# A minibinder against a helical face of a DUF86 protein

This site on a DUF86 domain-containing protein mixes greasy side chains with hydroxyls, amides and carboxylates. A binder has to cover the first kind without stripping water from the others and leaving them unpaired. Nothing here was measured: the structures and binding outcomes are all predictions.

Target sequence: MPKRDNVRTLTHIEEAVQRIKRWTERISHEEFLDDEIRQSAVIRQLEIIGEATGRLTVEFLRAYPNLPWNVMKSMRNLLIHGYDEVDIDMVWTTATTDIPQIHPPLQKLISEVRDG

Starting minibinder, 94 residues: MLEKIRELLKVAKDLRDGKLSHKDFAKKIKEFKDFFPSKDVSESFKLAVSEQADISKDPKASEFSMFKTLLEYLIRRTKKEIEEEKERRRRRGQ

A model of the two together, with the target as the first chain:
């Protein structure tokens, strides 16, 4: 039960990570700043990641400390409780630097949970 | 306020550069628990750093660039809020 639900949740997180990477890999920072549809799509995936992380149990998160779980939750909370103005430079940095950094350890974690 | 901001950024940099242990980082970061005046910013900071305290024995979360990105954003919002409050006080003083 918890193991199967965690794998499903981790897979949803990885799918969002993959979307963000695909949607930002072939554009410049300036192109992203002018593309409100892409901005909204990326922001939505960041919200999905943080929300999905909240479905993982505390016991699970403690067992796998090699991902920034609470930072991912904080990012989502800032995006949904945010202001009239979302900081698009922060969104760009998160999408193009931070998200690619978490992808390999996430893939490793998914593999470990499936094998165990 | 601004000097405290510089201190917080240095603490994060020292951890990344190996100049500060995760245990010592966890102690220092608690000093900033009530630093952020905005409720949303303060709650986001507390959540983000709570993971650091929980994994201080073998912590890797603070080494992720996302932590730095979040911290820099919270600081930017705080600096902006401080400047906006200064401007409001000037207008009321007229």
């Amino acid at each position: 039960m918890p193991k199967r639900d965690n794998v499903r949740t981790l897979t949803h997180i990885e799918e969002a990570v993959q979307r963000i990477k695909r949607w930002t890999e072939r554009i410049s920072h300036e192109e992203f700043l002018d593309d409100e549809i892409r901005q909204s799509a990326v922001i939505r995936q960041l919200e999905i990641i943080g929300e999905a992380t909240g479905r993982l149990t505390v016991e699970f998160l403690r067992a796998y400390p090699n991902l920034p779980w609470n930072v991912m939750k904080s990012m989502r909370n800032l995006l949904i409780h945010g202001y009239d103005e979302v900081d698009i430079d922060m969104v760009w940095t998160t999408a193009t630097t931070d998200i690619p950094q978490i992808h390999p350890p996430l893939q490793k974690l998914i593999s470990e949970v499936r094998d165990g | 306020m601004l000097e405290k901001i510089r201190e917080l950024l240095k603490v994060a940099k020292d951890l990344r550069d190996g100049k500060l242990s995760h245990k010592d980082f966890a102690k220092k970061i608690k000093e900033f628990k009530d630093f952020f005046p905005s409720k949303d910013v303060s709650e986001s900071f507390k959540l983000a750093v709570s993971e650091q305290a929980d994994i201080s024995k073998d912590p890797k979360a603070s080494e992720f660039s996302m932590f730095k990105t979040l911290l820099e954003y919270l600081i930017r919002r705080t600096k902006k809020e401080i400047e906006e409050e200064k401007e409001r006080r000037r207008r009321r003083g007229q």

The binder meets the target with helix 3, helix 4 and the loop between them. Each design changes binder residues in the best sequence so far, called the template, and is compared with it.

## Helices 3 and 4 and their connecting loop

Binding is evaluated for Glu51→Gln, which is predicted to neither help nor hurt. On helix 3, the glutamate rests against target Asn70, while the amide hydrogen-bonds to the backbone of target Leu67, Trp69 and Asn70. The binder's loop loses some contacts, which may offset that gain. The template stays.

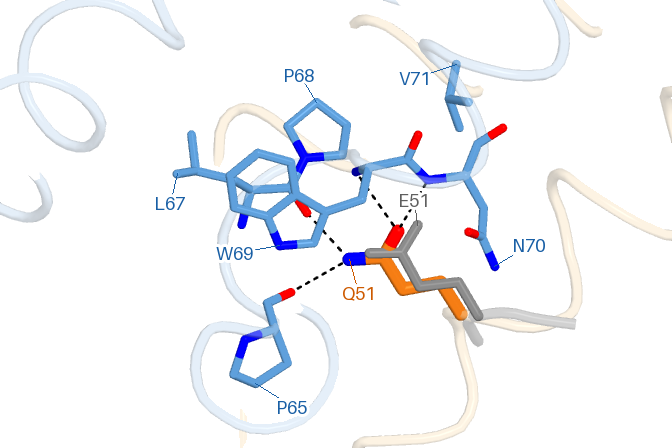
Glu51→Gln near target Leu67, Trp69 and Asn70, with the old side chain gray, the new one orange and target residues blue. Dashes in these pictures mark polar contacts in a single prediction; a bond that most other predictions lack is treated as absent in the text.

The predicted affinity of Ser65→His/Tyr73→Asn comes out far behind the template's. On helix 4, Ser65 hydrogen-bonds to target Asp98 and Gln101, and Tyr73 covers target Leu78, Asp87 and Met90. The variant cannot be placed reliably, and either change could be responsible.

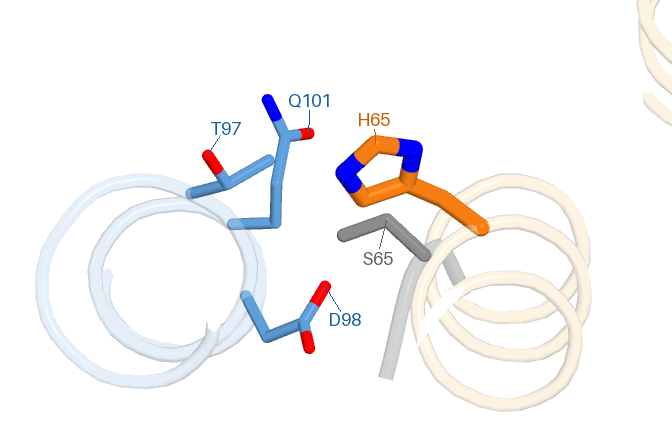
Ser65→His beside target Thr97, Asp98 and Gln101.

Let's talk about Gln52→Phe/Asp54→Leu. It greatly helps predicted binding. Neither original helix 3 residue has a steady partner, but Phe52 lies against target Leu78, while Leu54 only grazes target Asn70. The pose shifts, moving binder Leu47 onto that same leucine. Burying it plausibly explains the gain, though neither change is tested alone. This design becomes the template.

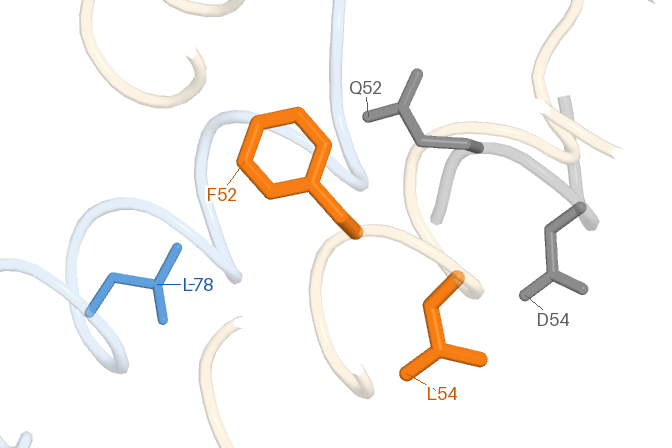
Gln52→Phe/Asp54→Leu with target Leu78, the old binder laid onto the new pose.

Binding is evaluated for Phe64→His, which is predicted to help. The loop phenylalanine touches target Leu67 and Pro68, whereas histidine keeps only the proline, and binder Ser65 loses a backbone hydrogen bond to target Gln101. These losses don't explain the gain, though a polar ring may suit this loop better. His64 is carried forward.

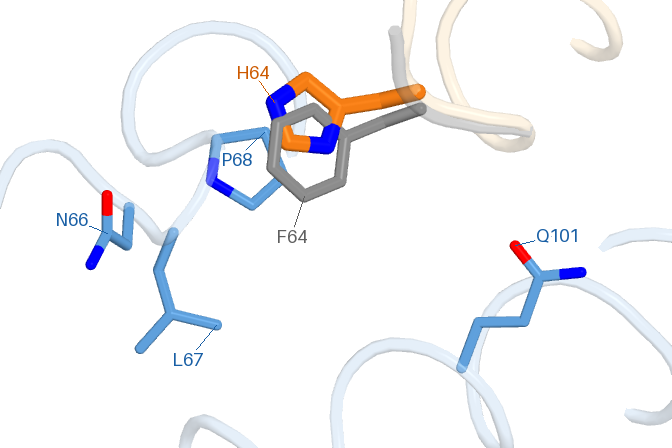
Phe64→His beside target Asn66, Leu67, Pro68 and Gln101.

Set against the updated template, Glu51→Asn comes out far behind in computed affinity. In the current pose, Glu51 hydrogen-bonds to target Ser74 and Asn77 and lies against both, as well as target Leu78. Asparagine keeps the bonds but nestles only against the serine, suggesting that reach matters.

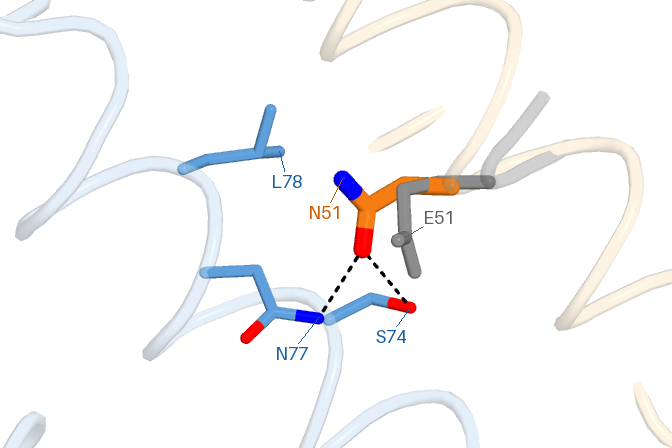
Glu51→Asn with target Ser74, Asn77 and Leu78.

## Around the target's aspartates

Consider Arg76→Tyr. It leaves predicted binding about the same. This helix 4 arginine forms a salt bridge with target Asp87, while tyrosine merely brushes target Asp84. The bridge seems dispensable, as ion pairs competing with water often are. The template keeps Arg76.

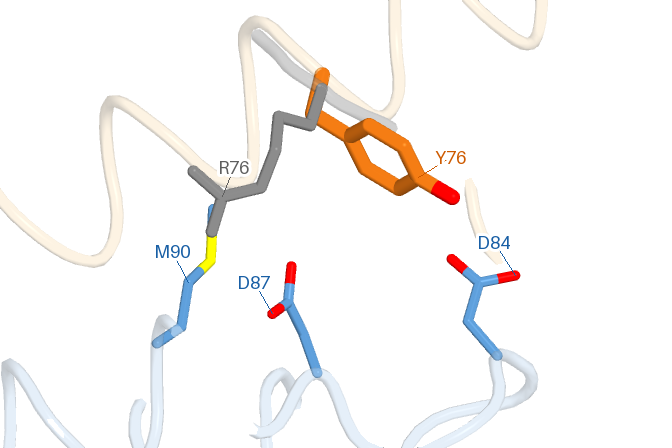
Arg76→Tyr near target Asp84, Asp87 and Met90.

Binding is modelled for Ser65→His/Thr69→Leu, which hurts it badly. Both original hydroxyls hydrogen-bond to target Asp98. Histidine still bonds there but loses target Gln101, and leucine offers only nonpolar contact with target Met90 and Val91. The pose shifts, separating binder Tyr73 from that methionine. Small polar side chains probably fit better here, but the two effects cannot be separated.

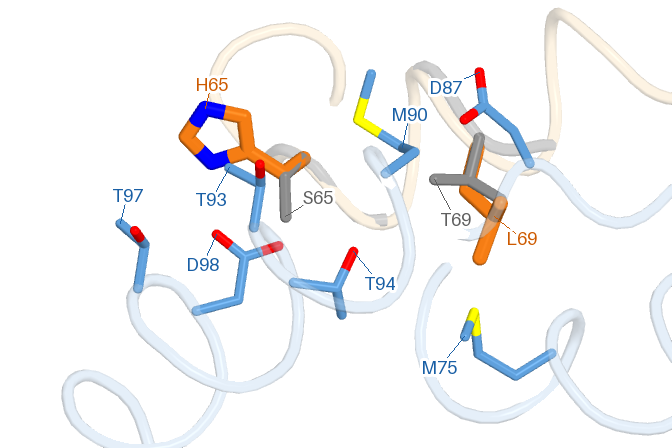
Ser65→His/Thr69→Leu near target Met90, Thr93 and Asp98, the old binder laid onto the new pose.

The expected affinity of Ser44→Arg/His64→Leu falls far below the template's. Ser44, on helix 3, hydrogen-bonds to target Asp84, and His64 sits on target Pro68. Arginine might seem a natural partner for aspartate, but no dependable bound structure emerges to show what either change does.

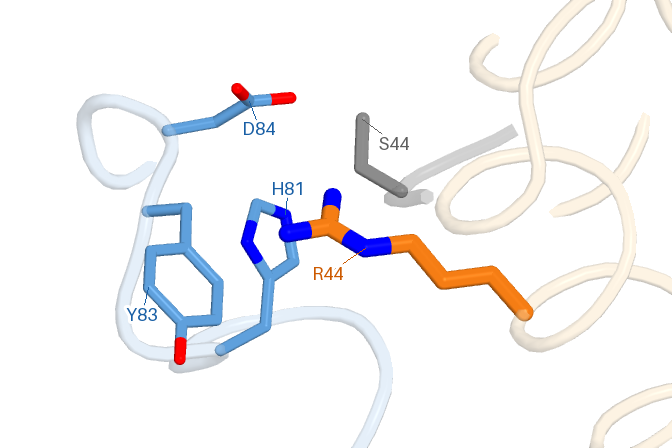
Ser44→Arg near target His81, Tyr83 and Asp84, the variant laid onto the template's pose.

## Along the binder's helices

Let's look at Leu70→Gln. It hurts predicted binding. The helix 4 leucine fits against target Ser74, Met75 and Leu78. Glutamine gains hydrogen bonds to target Ser74 and the backbone of target Val71 but loses the methionine. Those bonds probably fail to repay the cost of burying an amide.

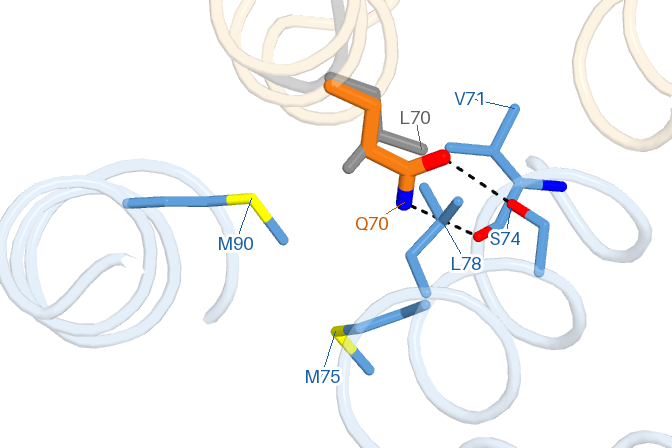
Leu70→Gln among target Val71, Ser74, Met75 and Leu78.

Binding is computed for Ser56→Ala, which makes little difference. Neither side chain at this helix 3 position has a lasting contact with the target, so the hydroxyl has no interaction there to lose. The change is not kept.

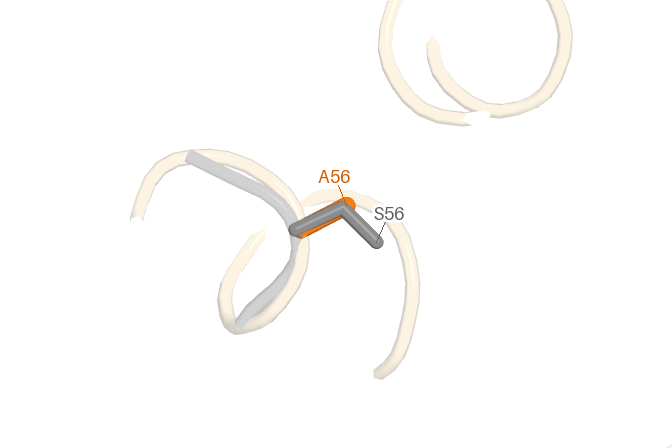
Ser56→Ala, with no target residue close enough to draw.

The predicted affinity of Arg76→Lys/Arg77→Met comes out about even, leaving the template in place. Lysine preserves the salt bridge to target Asp87, while methionine gives up the one to target Asp84. Once more, a helix 4 ion pair looks optional.

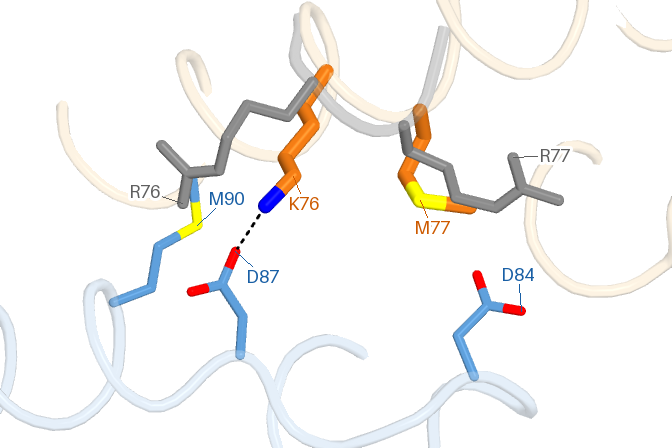
Arg76→Lys/Arg77→Met near target Asp84, Asp87 and Met90.

Take Phe67→Val. It weakens modelled binding. The helix 4 ring hardly reaches target Val71, and valine actually makes firmer contact there. However, binder Ile55 moves from target Asn70 to Ser74, and binder Leu70 loses that serine. The ring may support the neighbours that do the touching.

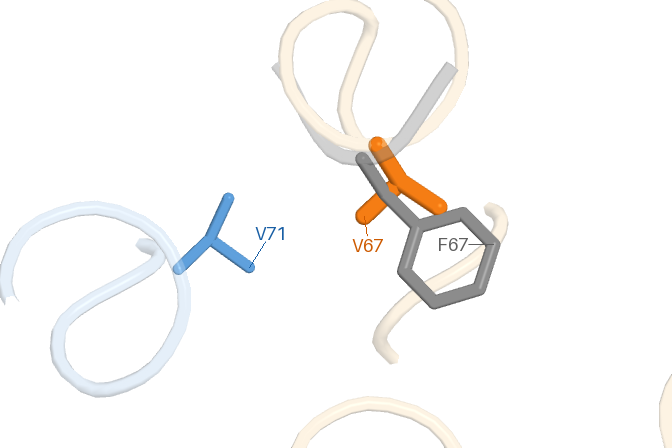
Phe67→Val beside target Val71.

## Facing target Leu78, Pro68 and the methionines

Binding is evaluated for Ala48→Leu/His64→Ile, which is predicted to hurt greatly. On helix 3, leucine presses against target Leu78, which alanine only skims, and isoleucine retains the loop's contact with target Pro68. Binder Glu51 loses its packing against target Ser74. Crowding on the helix or a greasier loop could be responsible.

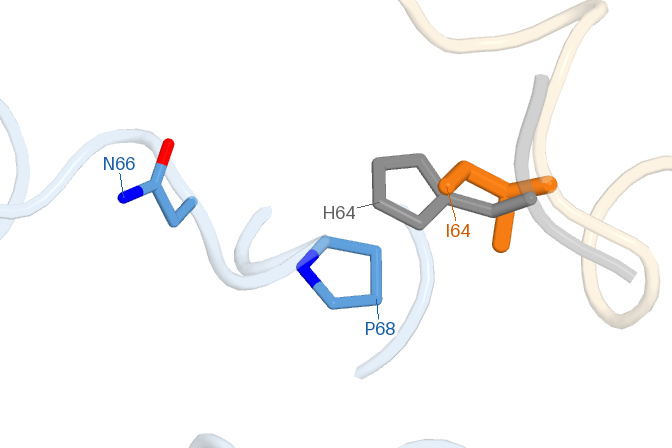
His64→Ile beside target Asn66 and Pro68.

In computed affinity, Phe45→Leu/Ala48→Val comes out roughly level with the template. Position 45 on helix 3 has no steady partner either way, and valine closes in on target Leu78. A little extra bulk at 48 seems tolerable, but the pair is not kept.

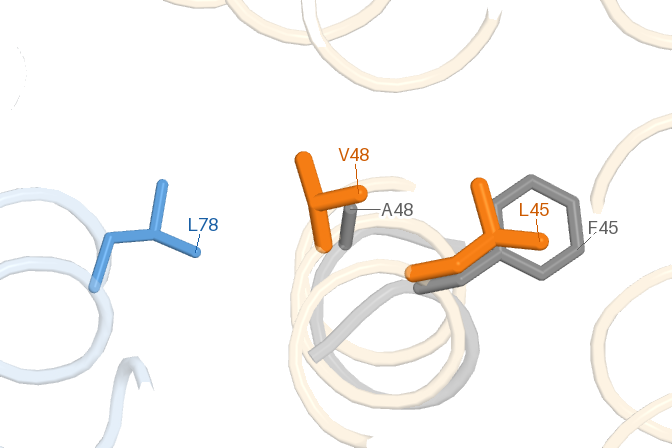
Phe45→Leu/Ala48→Val with target Leu78.

Let's talk about Met66→Asp. It severely hurts predicted binding. The helix 4 methionine nests among target Val71, Met72, Met75 and Asp98, and its backbone hydrogen-bonds to that aspartate. The variant has no trustworthy placement, plausibly because it brings a negative charge into a greasy patch beside another carboxylate.

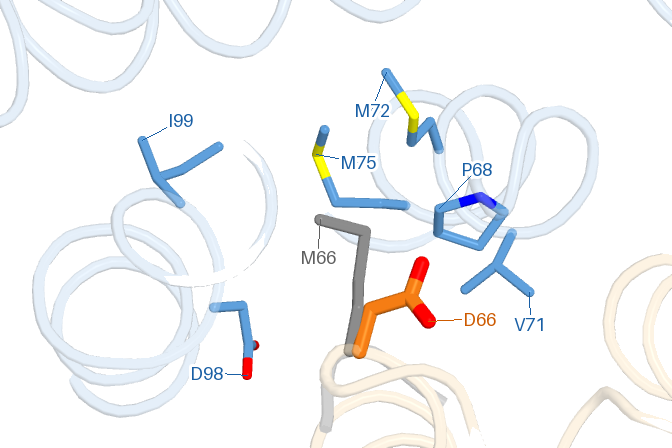
Met66→Asp near target Val71, Met72, Met75 and Asp98, the variant laid onto the template's pose.

Binding is modelled for His64→Asn, which neither helps nor hurts appreciably. Asparagine touches target Pro68 as histidine does, so the loop apparently needs no ring here. His64 stays.

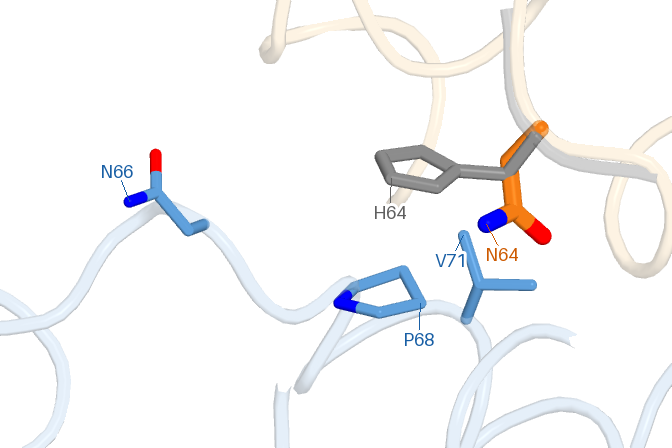
His64→Asn near target Asn66, Pro68 and Val71.

## Target Asn77 and the loop beyond it

The predicted affinity of Glu51→Phe comes out far behind the template's. The ring still meets target Ser74 and Leu78 but cannot replace the hydrogen bonds to target Ser74 and Asn77. Together with the asparagine result, this suggests that the position needs both polarity and length.

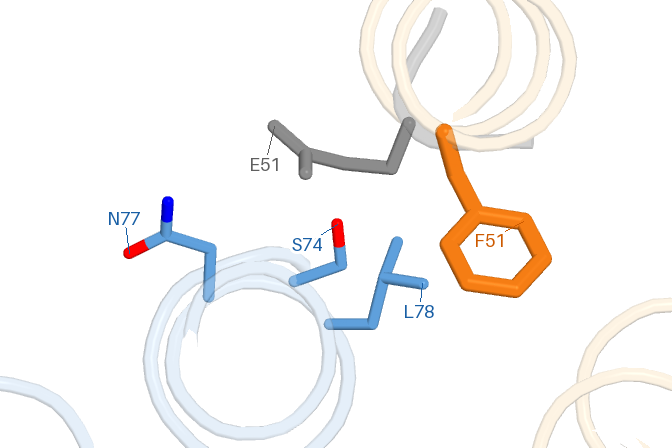
Glu51→Phe with target Ser74, Asn77 and Leu78.

Consider Glu51→Arg/Ile55→Ala. It greatly weakens expected binding. Arginine lies along target Asn77 and Leu78, but glutamate's hydrogen bonds give way to a backbone bond with target Ser74. One helical turn away, alanine keeps isoleucine's contact with target Val71 and loses target Asn70. Either loss could matter, and new contacts from binder Leu54 and Asp58 do not compensate.

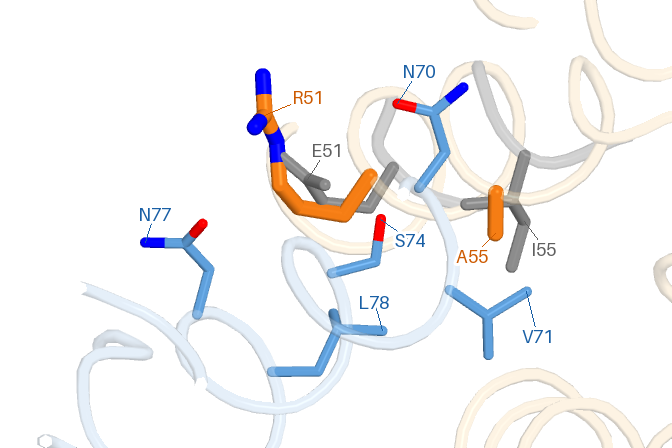
Glu51→Arg/Ile55→Ala near target Asn70, Val71, Ser74, Asn77 and Leu78.

Binding is evaluated for Ser44→Tyr/Ser65→Tyr, which is predicted to hurt severely. Tyr44 trades a hydrogen bond to target Asp84 for contact with target His81, Gly82 and Glu85. Tyr65 leans on target Gln101, losing the bonds to it and to target Asp98. Binder Arg77 gains a salt bridge to target Glu85, but the rings probably carry their hydroxyls too far to replace the serines.

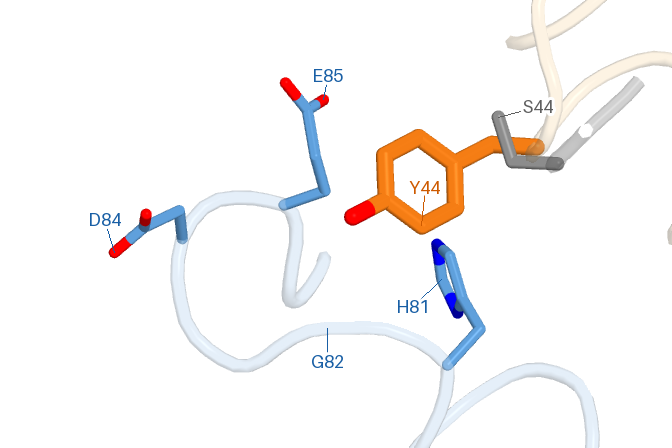
Ser44→Tyr near target His81, Gly82, Asp84 and Glu85.

## The whole interface

The best design carries Gln52→Phe/Asp54→Leu/Phe64→His. It is predicted to bind far better than the start, with a confidently modelled interface.

Its sequence: MLEKIRELLKVAKDLRDGKLSHKDFAKKIKEFKDFFPSKDVSESFKLAVSEFALISKDPKASEHSMFKTLLEYLIRRTKKEIEEEKERRRRRGQ

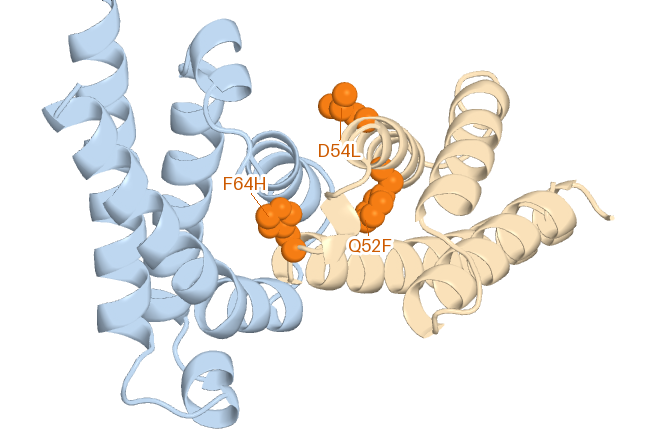
The final complex, with the target pale blue, the binder pale orange and the side chains from Gln52→Phe/Asp54→Leu/Phe64→His as orange spheres.

The predictions favor nonpolar cover over the target's Val71, Met75 and Leu78. Binder Met66 and Leu70 supply much of it, with Leu47, Phe52 and Tyr73 also gathered around that target leucine. Phe67 seems to provide support, and Ile55 extends the contact toward target Asn70.

Around this core, they favor polar groups of suitable length: glutamate at binder position 51 for target Ser74 and Asn77, and histidine or asparagine at 64 beside target Pro68. Small hydroxyls at binder positions 44, 65 and 69 appear to suit target Asp84 and Asp98, although that evidence comes only from paired changes. The salt bridges from binder positions 76 and 77 each look negotiable.

On the binder, the predictions argue against a carboxylate at 66, an amide at 70, a small residue at 67, a shorter or nonpolar side chain at 51, and probably bulky replacements for those small hydroxyls.